Side-chain swaps in a minibinder against a Myxococcales transposase domain

The target was a transposase IS200-like domain-containing protein from a Myxococcales bacterium.

Target sequence: MQSTPRKKIKHFNDPGQAHFLTFSCFQRLPLLTKQRPIHWFLSALSKTCRNLDYSLWGYVIMPEHIHLVIHPKTDEYDISAFLQAIKQPVSRVAKSWLSANDPHWLSKLTIQRSDGKKEFHFWQSGGGYDRNVFTEGEARQKIEYLHYNPVRRGLVNDPLEWKWSSARWWEVVGKYGIDLSEY

Starting binder sequence: MKKKKLTLSEIKKIFEKELKKDVKEDAKENDDESEEEVEELVKILLFLYFLFLLDFYVKFIKK

Structure prediction before any mutation:
């Protein structure tokens, strides 16, 4: 009997399906509280969605973790590759910036391996979450869920008070609608 | 009577002002990012809104 692999996340890369994703900073440290790390993440997210041909339907950046609702525009896709394309550039930029600007935090995010080598970690290995989203109704529910996460965590009293989410986009679009006649 | 919708240009103007305010407010609190970095972040957020979030609207809401 083959034992279950110790991998913490399985991805089901089914054509046409959106994904609700959650992933965390290393040791659930609040590495996404300040604008500079958030800027690194949003830059990587934007580039990755464009380069790998994904749409982003909703997002929230929490101090220690991220929720996304994404939709691959291609029939063949790989969520693991999508996440790696975001996480690696953020880790690289963070390591470089902390080396120059904050050796104390660099040290906090660096562990010593059993072979004596040091590894820098911005993100937590494993422990994430990936759920396929099958319908428009499910997508709307997940988007509303992630917009309310800062309220549930006691960070703000209203989703529109949390600047690092898609809530304000959806509020404006829902209130007015978009005239696409020239699109 | 039909509800008057906003053009993409009108929505972009709304978000340019709001995002610039938010990003400048955080940069001031952090005393960290330059004016050029603030402008870059605002552009990234506008790209996310109009290249990616718009896709859901067109796919499901525009119908």
């Amino acid at each position: 009997m083959q034992s279950t692999p110790r991998k913490k996340i399985k991805h089901f890369n089914d054509p046409g399906q959106a994904h609700f994703l959650t992933f965390s900073c290393f040791q659930r440290l609040p590495l996404l509280t300040k604008q500079r790390p958030i800027h690194w993440f949003l830059s990587a997210l934007s580039k990755t969605c464009r380069n790998l041909d994904y749409s982003l339907w909703g997002y929230v950046i929490m101090p220690e973790h991220i929720h996304l609702v994404i939709h691959p525009k291609t029939d063949e896709y790989d969520i693991s590759a999508f996440l790696q394309a975001i996480k690696q550039p953020v880790s690289r930029v963070a390591k470089s910036w902390l080396s120059a600007n904050d050796p104390h935090w660099l040290s906090k995010l660096t562990i010593q391996r059993s072979d004596g080598k040091k590894e820098f970690h911005f993100w937590q290995s494993g422990g994430g979450y990936d759920r396929n989203v099958f319908t428009e109704g499910e997508a709307r529910q997940k988007i509303e869920y992630l917009h309310y996460n800062p309220v549930r965590r006691g960070l703000v009293n209203d989703p529109l008070e949390w600047k690092w989410s898609s809530a304000r986009w959806w509020e404006v679009v829902g209130k007015y609608g978009i005239d696409l006649s020239e699109y | 009577m039909k509800k008057k919708k906003l053009t993409l240009s009108e929505i972009k103007k709304i978000f340019e002002k709001e995002l610039k305010k938010d990003v400048k407010e955080d940069a001031k609190e952090n005393d960290d990012e330059s004016e050029e970095e603030v402008e870059e972040l605002v552009k990234i957020l506008l790209f996310l809104y109009f290249l990616f979030l718009l896709d859901f609207y067109v796919k499901f809401i525009k119908k």

All structures and binding effects described here were computed rather than measured, and they may be mistaken.

The first trial made the swaps A27V and E40V in the binder, and the pair was predicted to impair binding severely. A27, in the first helix, had only grazed the target's Q35, while E40, in the second, had rested against the target's H39. Neither valine kept a steady contact, and the whole binder shifted on the target. Valine is short, branched and a poor helix former, so either swap could have disturbed the fit. The starting design remained the parent sequence, the one on which further swaps were made.

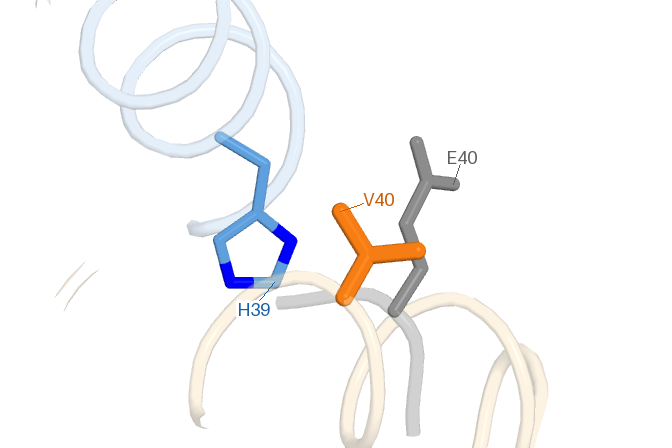
The E40V swap near target H39, with the old side chain in gray, the new one in orange and the target's residues in blue. Dashes in these pictures mark polar contacts in a single prediction; the discussion ignores those that don't recur across predictions.

The second trial combined E25K with E33D and was disfavored by the calculation. Position 25 had no steady contact with either side chain. E33, in the loop between the helices, had hydrogen-bonded to the target's Q35 and H39 and lain against R36 and H39, all of which D33 lost. Aspartate keeps the charge but is one carbon shorter, which suggests that reach mattered, although the charge reversal at position 25 may have contributed. Both swaps were dropped.

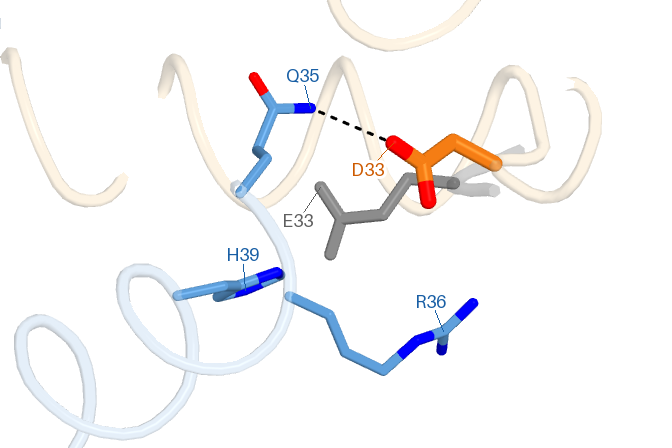
The E33D swap with target residues Q35, R36 and H39.

N30D, tested alone in the third trial, was predicted to improve binding. Both side chains merely brushed the target's K34 from the first helix, so direct contacts did not explain the gain. A negative charge may have suited the neighborhood of the target's K34 and R36. Farther away, the binder's K4 gained a backbone hydrogen bond with target G177, and its F47 settled against target S46. D30 entered the parent sequence.

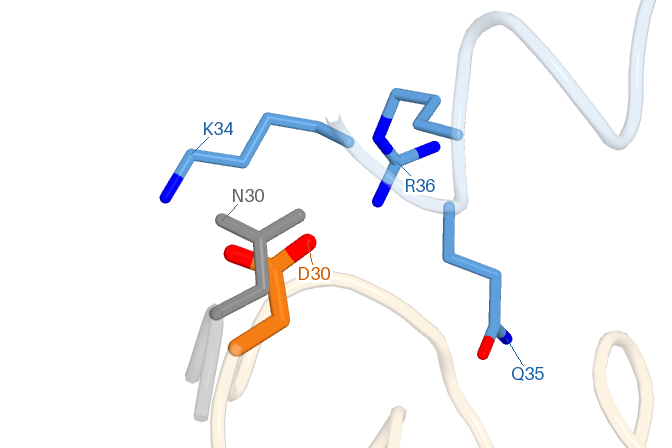
The N30D swap with target residues K34, Q35 and R36.

The calculation disfavored the fourth trial, L8I with F60H. In the first helix, L8 had touched the target's L180 and Y183, but isoleucine reached only Y183. In the second, F60 had lain against the target's W57 and E136 and made a backbone hydrogen bond to R140, whereas the smaller, more polar histidine kept only W57. Each swap thinned the interface, so the loss could not be assigned to one, and neither was kept.

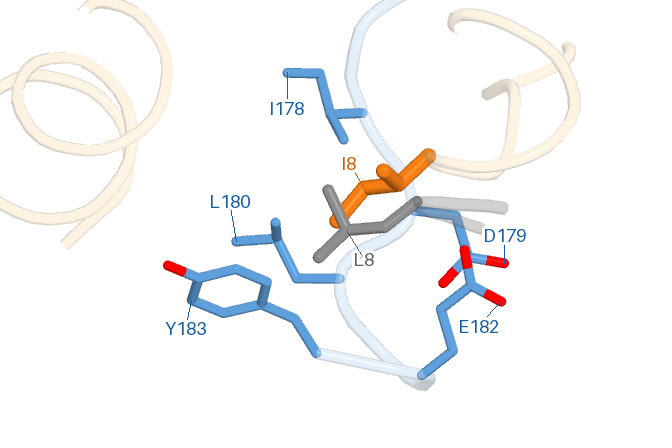
The L8I swap with target residues I178, D179, L180, E182 and Y183.

In the fifth trial, K3E and Y57V together were predicted to impair binding. K3, near the binder's N terminus, had hydrogen-bonded to the target backbone at V173 and G174, and glutamate, which cannot donate such bonds when charged, scarcely met the target. The binder's Y57 had extended from the second helix across target V173, I178 and L180, also bonding to the backbone of I178. Valine retained only a nonpolar contact with I178, probably being too small to cover the patch. The parent sequence stood.

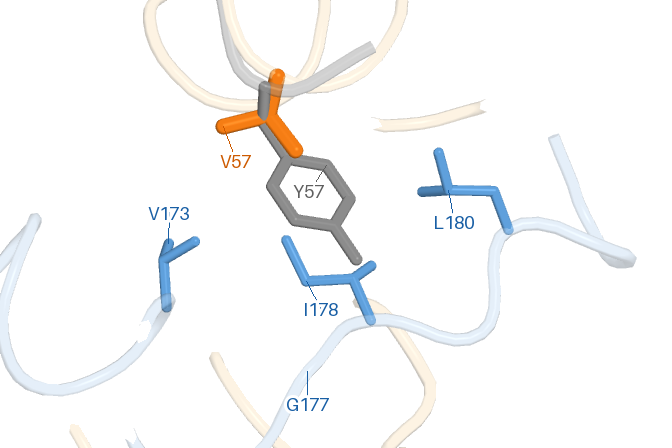
The Y57V swap with target residues V173, G177, I178 and L180.

The sixth trial introduced E33Y and F52W, a combination favored by the calculation. Tyrosine in the binder's loop lay along target Q35, R36 and H39 and preserved the hydrogen bond to H39, offering a broad ring with a polar tip. In the second helix, F52 had sat among the target's W57, W169 and W170. Tryptophan kept these neighbors, reached V173 and added a hydrogen bond to the backbone of W57, which its ring NH makes possible. Either swap could have supplied the gain, and both were carried forward.

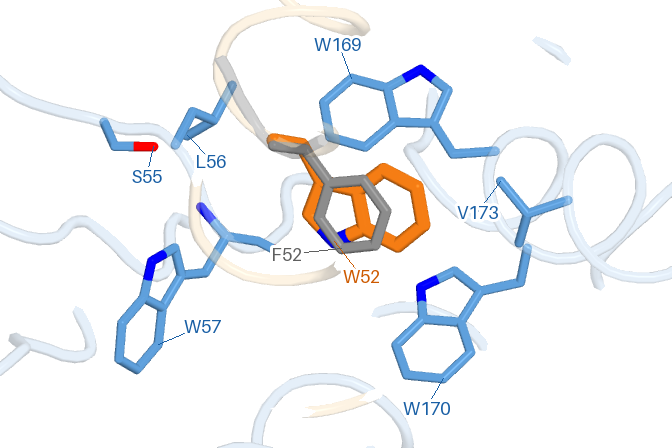
The F52W swap with target residues S55, L56, W57, W169, W170 and V173.

L6K and L8F followed in the seventh trial and were predicted to impair binding. Lysine preserved the contact of the binder's N-terminal segment with target Y176, along with its backbone hydrogen bonds to G177 and D179. F8 touched target Y183 but lost L180, as isoleucine had. Leucine's shape may have fitted this spot better than either replacement, though a cost from the new charge at position 6 could not be excluded. The swaps were discarded.

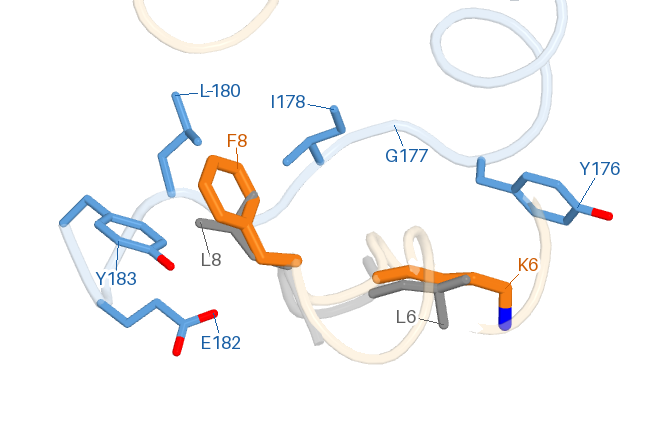
The L6K and L8F swaps with target residues Y176, G177, I178, L180, E182 and Y183.

The eighth trial, W52Y alone, was disfavored by the calculation. Tyrosine left the site formed by the target's W57, W169, W170 and V173 and lay instead against C49, S55 and L56, hydrogen-bonding to the backbone of R50. That new bond apparently did not repay the loss of tryptophan's aromatic contacts and its bond to the W57 backbone. The parent sequence kept W52.

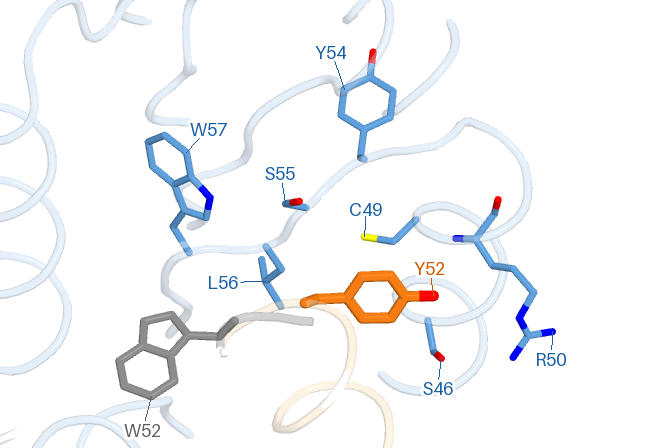
The W52Y swap with target residues S46, C49, R50, Y54, S55, L56 and W57.

E37D and K62F, in the ninth trial, left predicted binding about the same. Shortening the binder's E37 broke its salt bridge with target R36 and left only a glancing contact with H39. Near the end of the second helix, phenylalanine leaned on target L180 as lysine had. Either both changes mattered little or their effects canceled, and neither was adopted.

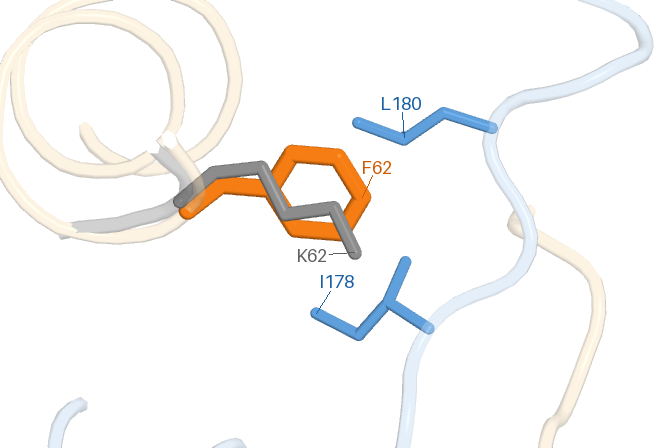
The K62F swap with target residues I178 and L180.

The tenth trial restored phenylalanine with W52F, which was predicted to impair binding. Like tyrosine, it moved away from the target's tryptophans, settling against C49, R50, S55 and L56, and it made no hydrogen bond. Phenylalanine had occupied the tryptophan-rich site in an earlier parent sequence, so it could fit there, but the larger ring and its NH seemed to hold the position better. This single reversal showed that W52 contributed in its own right, and it stayed.

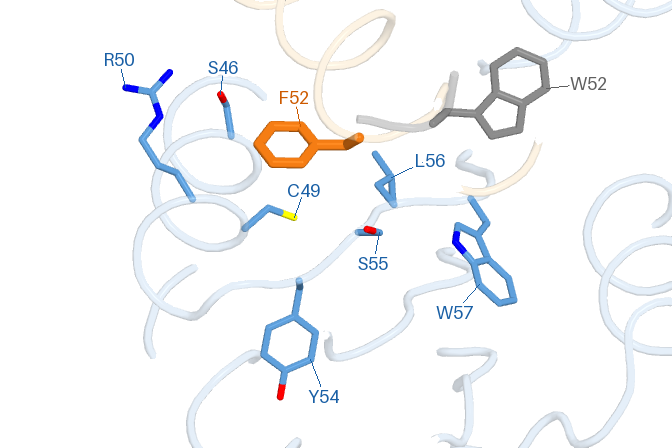
The W52F swap with target residues S46, C49, R50, Y54, S55, L56 and W57.

F47L and Y57L made up the eleventh trial, which the calculation disfavored. The binder's F47 had spanned target S46 and R50, while leucine met only R50. Its Y57 had covered target V173 and I178, while leucine hardly reached I178. Both swaps stayed hydrophobic but gave up an aromatic ring, suggesting that size and shape counted in the second helix, though their effects were not separated. The parent sequence was unchanged.

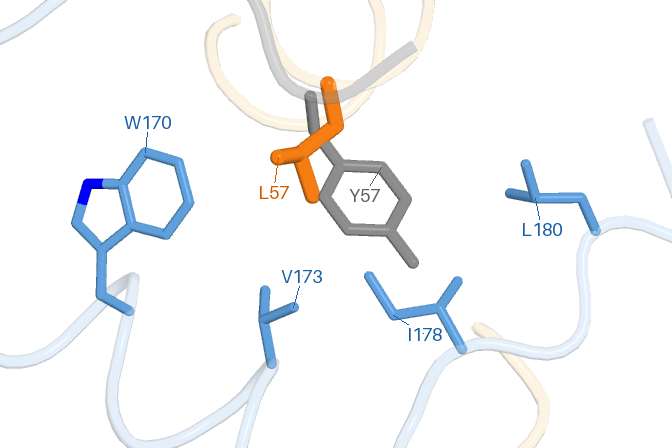
The Y57L swap with target residues W170, V173, I178 and L180.

The twelfth trial paired F15M with L48M and was strongly disfavored by the calculation. In the first helix, methionine kept phenylalanine's contacts with target W169 and V172. In the second, L48 had nestled among target L45, S46, L56 and W169, but M48 exchanged them all for L42 and Y59. This rearrangement made position 48 the likelier cause, perhaps because a flexible, unbranched chain located the helix less well than leucine. Neither swap was retained.

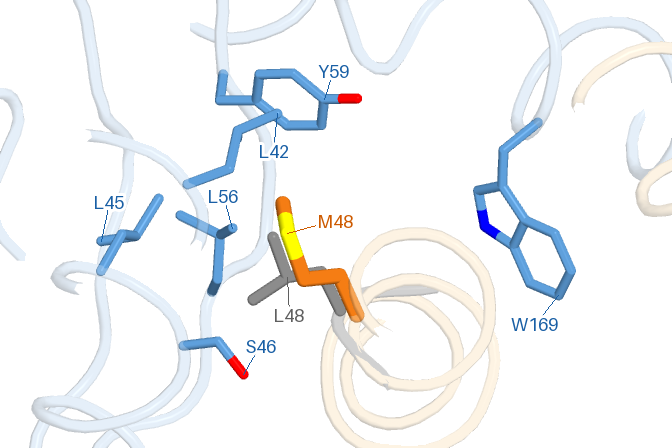
The L48M swap with target residues L42, L45, S46, L56, Y59 and W169.

In the thirteenth trial, F15L and D26S, both in the first helix, were predicted to improve binding. Leucine kept the contact with target V172 and gave up W169. Serine stayed against target Q35 and replaced a salt bridge to K163 with a hydrogen bond. Elsewhere, the binder's E18 gained a hydrogen bond to target Y176, its Y49 reached V172, and its D55 formed a salt bridge with K73. The smaller side chains may have let the helices settle differently, though neither was tested alone. Both joined the parent sequence.

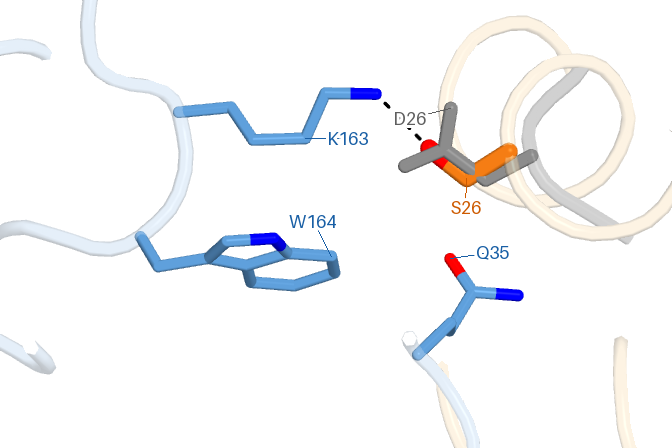
The D26S swap with target residues Q35, K163 and W164.

A large loss of binding was predicted for the fourteenth trial, E40D with L51Q. Aspartate preserved glutamate's contact and hydrogen bond with target H39. In contrast, L51 had fitted against target C49 and S55 from the middle of the second helix, and glutamine found no steady partner. Putting a polar amide in place of this hydrophobic contact was the more plausible cause, and the pair was rejected.

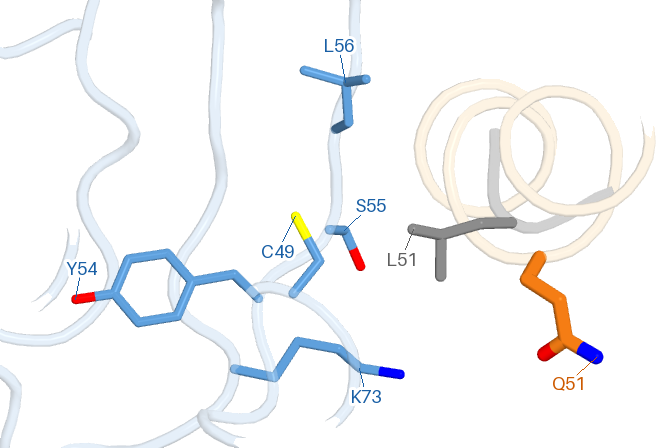
The L51Q swap with target residues C49, Y54, S55, L56 and K73.

The fifteenth trial repeated E40D, now with K63R, and the calculation found little difference. D40 again held target H39, while arginine at the binder's C terminus formed a salt bridge with target E136, where lysine had made no steady contact. The apparent tolerance of D40 pointed more firmly to L51Q as the source of the preceding loss. The parent sequence was left as it was.

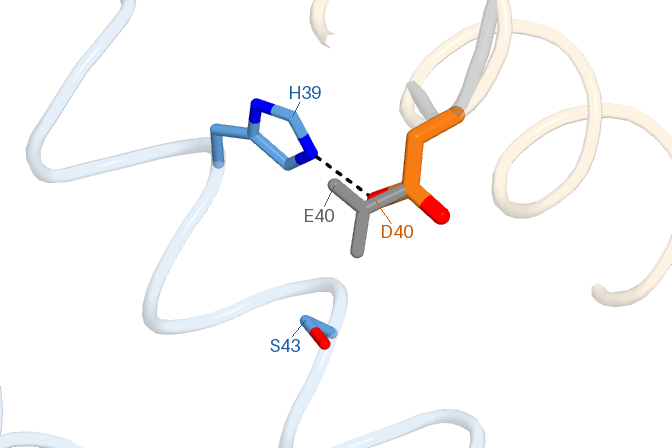
The E40D swap with target residues H39 and S43.

K63R by itself, in the sixteenth trial, was also predicted to leave binding essentially unchanged. The salt bridge to target E136 formed again, but an ion pair at a chain end, probably mobile and exposed to water, may be worth little. The result also implied that E40D had been close to neutral. K63 was retained.

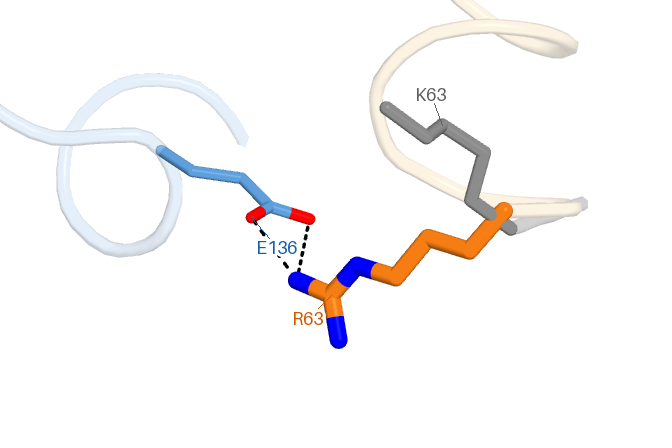
The K63R swap with target residue E136.

The seventeenth trial, D32G, was neither favored nor disfavored by the calculation. D32 had hydrogen-bonded to target R36 through its backbone. Glycine made only faint contact, but the binder's neighboring D31 took up a backbone bond to R36, so the loop seemed able to compensate. The swap was not carried forward.

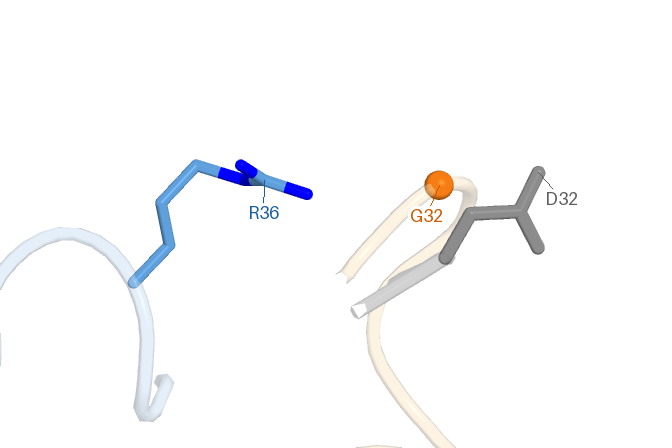
The D32G swap with target residue R36.

In the eighteenth trial, E37I with I44L was predicted to impair binding. Isoleucine at position 37 traded the salt bridge with target R36 for contacts along Q35, R36 and H39, and the binder's D32 lost its backbone bond to R36. L44 touched target L42 and S43 just as I44 had. Since the salt bridge had also vanished in the neutral trial containing E37D, its loss alone was an unconvincing explanation. A nonpolar group among polar residues, or a subtly poorer fit at position 44, may have been responsible. Both swaps were dropped.

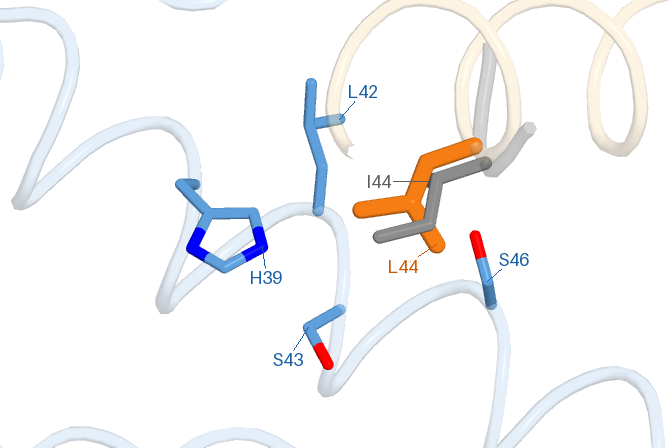
The I44L swap with target residues H39, L42, S43 and S46.

The best design was therefore the one from the thirteenth trial, carrying F15L, D26S, N30D, E33Y and F52W. The calculation favored it strongly over the starting design and modeled its interface with confidence.

Final binder sequence: MKKKKLTLSEIKKILEKELKKDVKESAKEDDDYSEEEVEELVKILLFLYFLWLLDFYVKFIKK

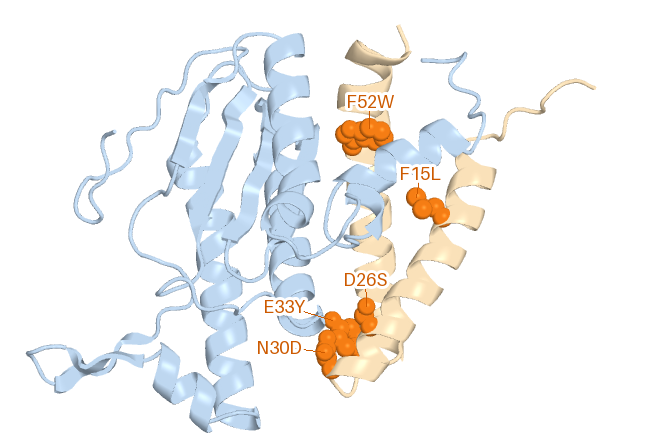
The whole final complex, with the target in pale blue, the binder in pale orange and the side chains that differ from the start as orange spheres.

Overall, the predictions favored a binder whose second helix presented large, well-fitted hydrophobic side chains. The clearest preference was for tryptophan at position 52, lying among the target's W57, W169, W170 and V173 and bonding to the W57 backbone. Paired swaps gave less direct support for leucines at binder positions 48 and 51, facing target S46 and W169 and target C49 and S55 respectively, and for aromatic rings at positions 47, 57 and 60. The binder's N-terminal region added backbone hydrogen bonds to target G177 and D179, with leucine at position 8 beside Y183.

Around the target's polar stretch from K34 to H39, the predictions favored aspartate at binder position 30, a long side chain able to hydrogen-bond at 33, and either acidic residue at 40. Leucine at 15 and serine at 26 were favored as a pair, while the swaps at 32 and 63 made little difference. The changes to avoid, by these predictions, were a smaller ring at 52 and, less certainly, glutamine at 51, methionine at 48, the loss of aromatic bulk from the second helix, and branched nonpolar residues in place of the glutamates facing target R36 and H39.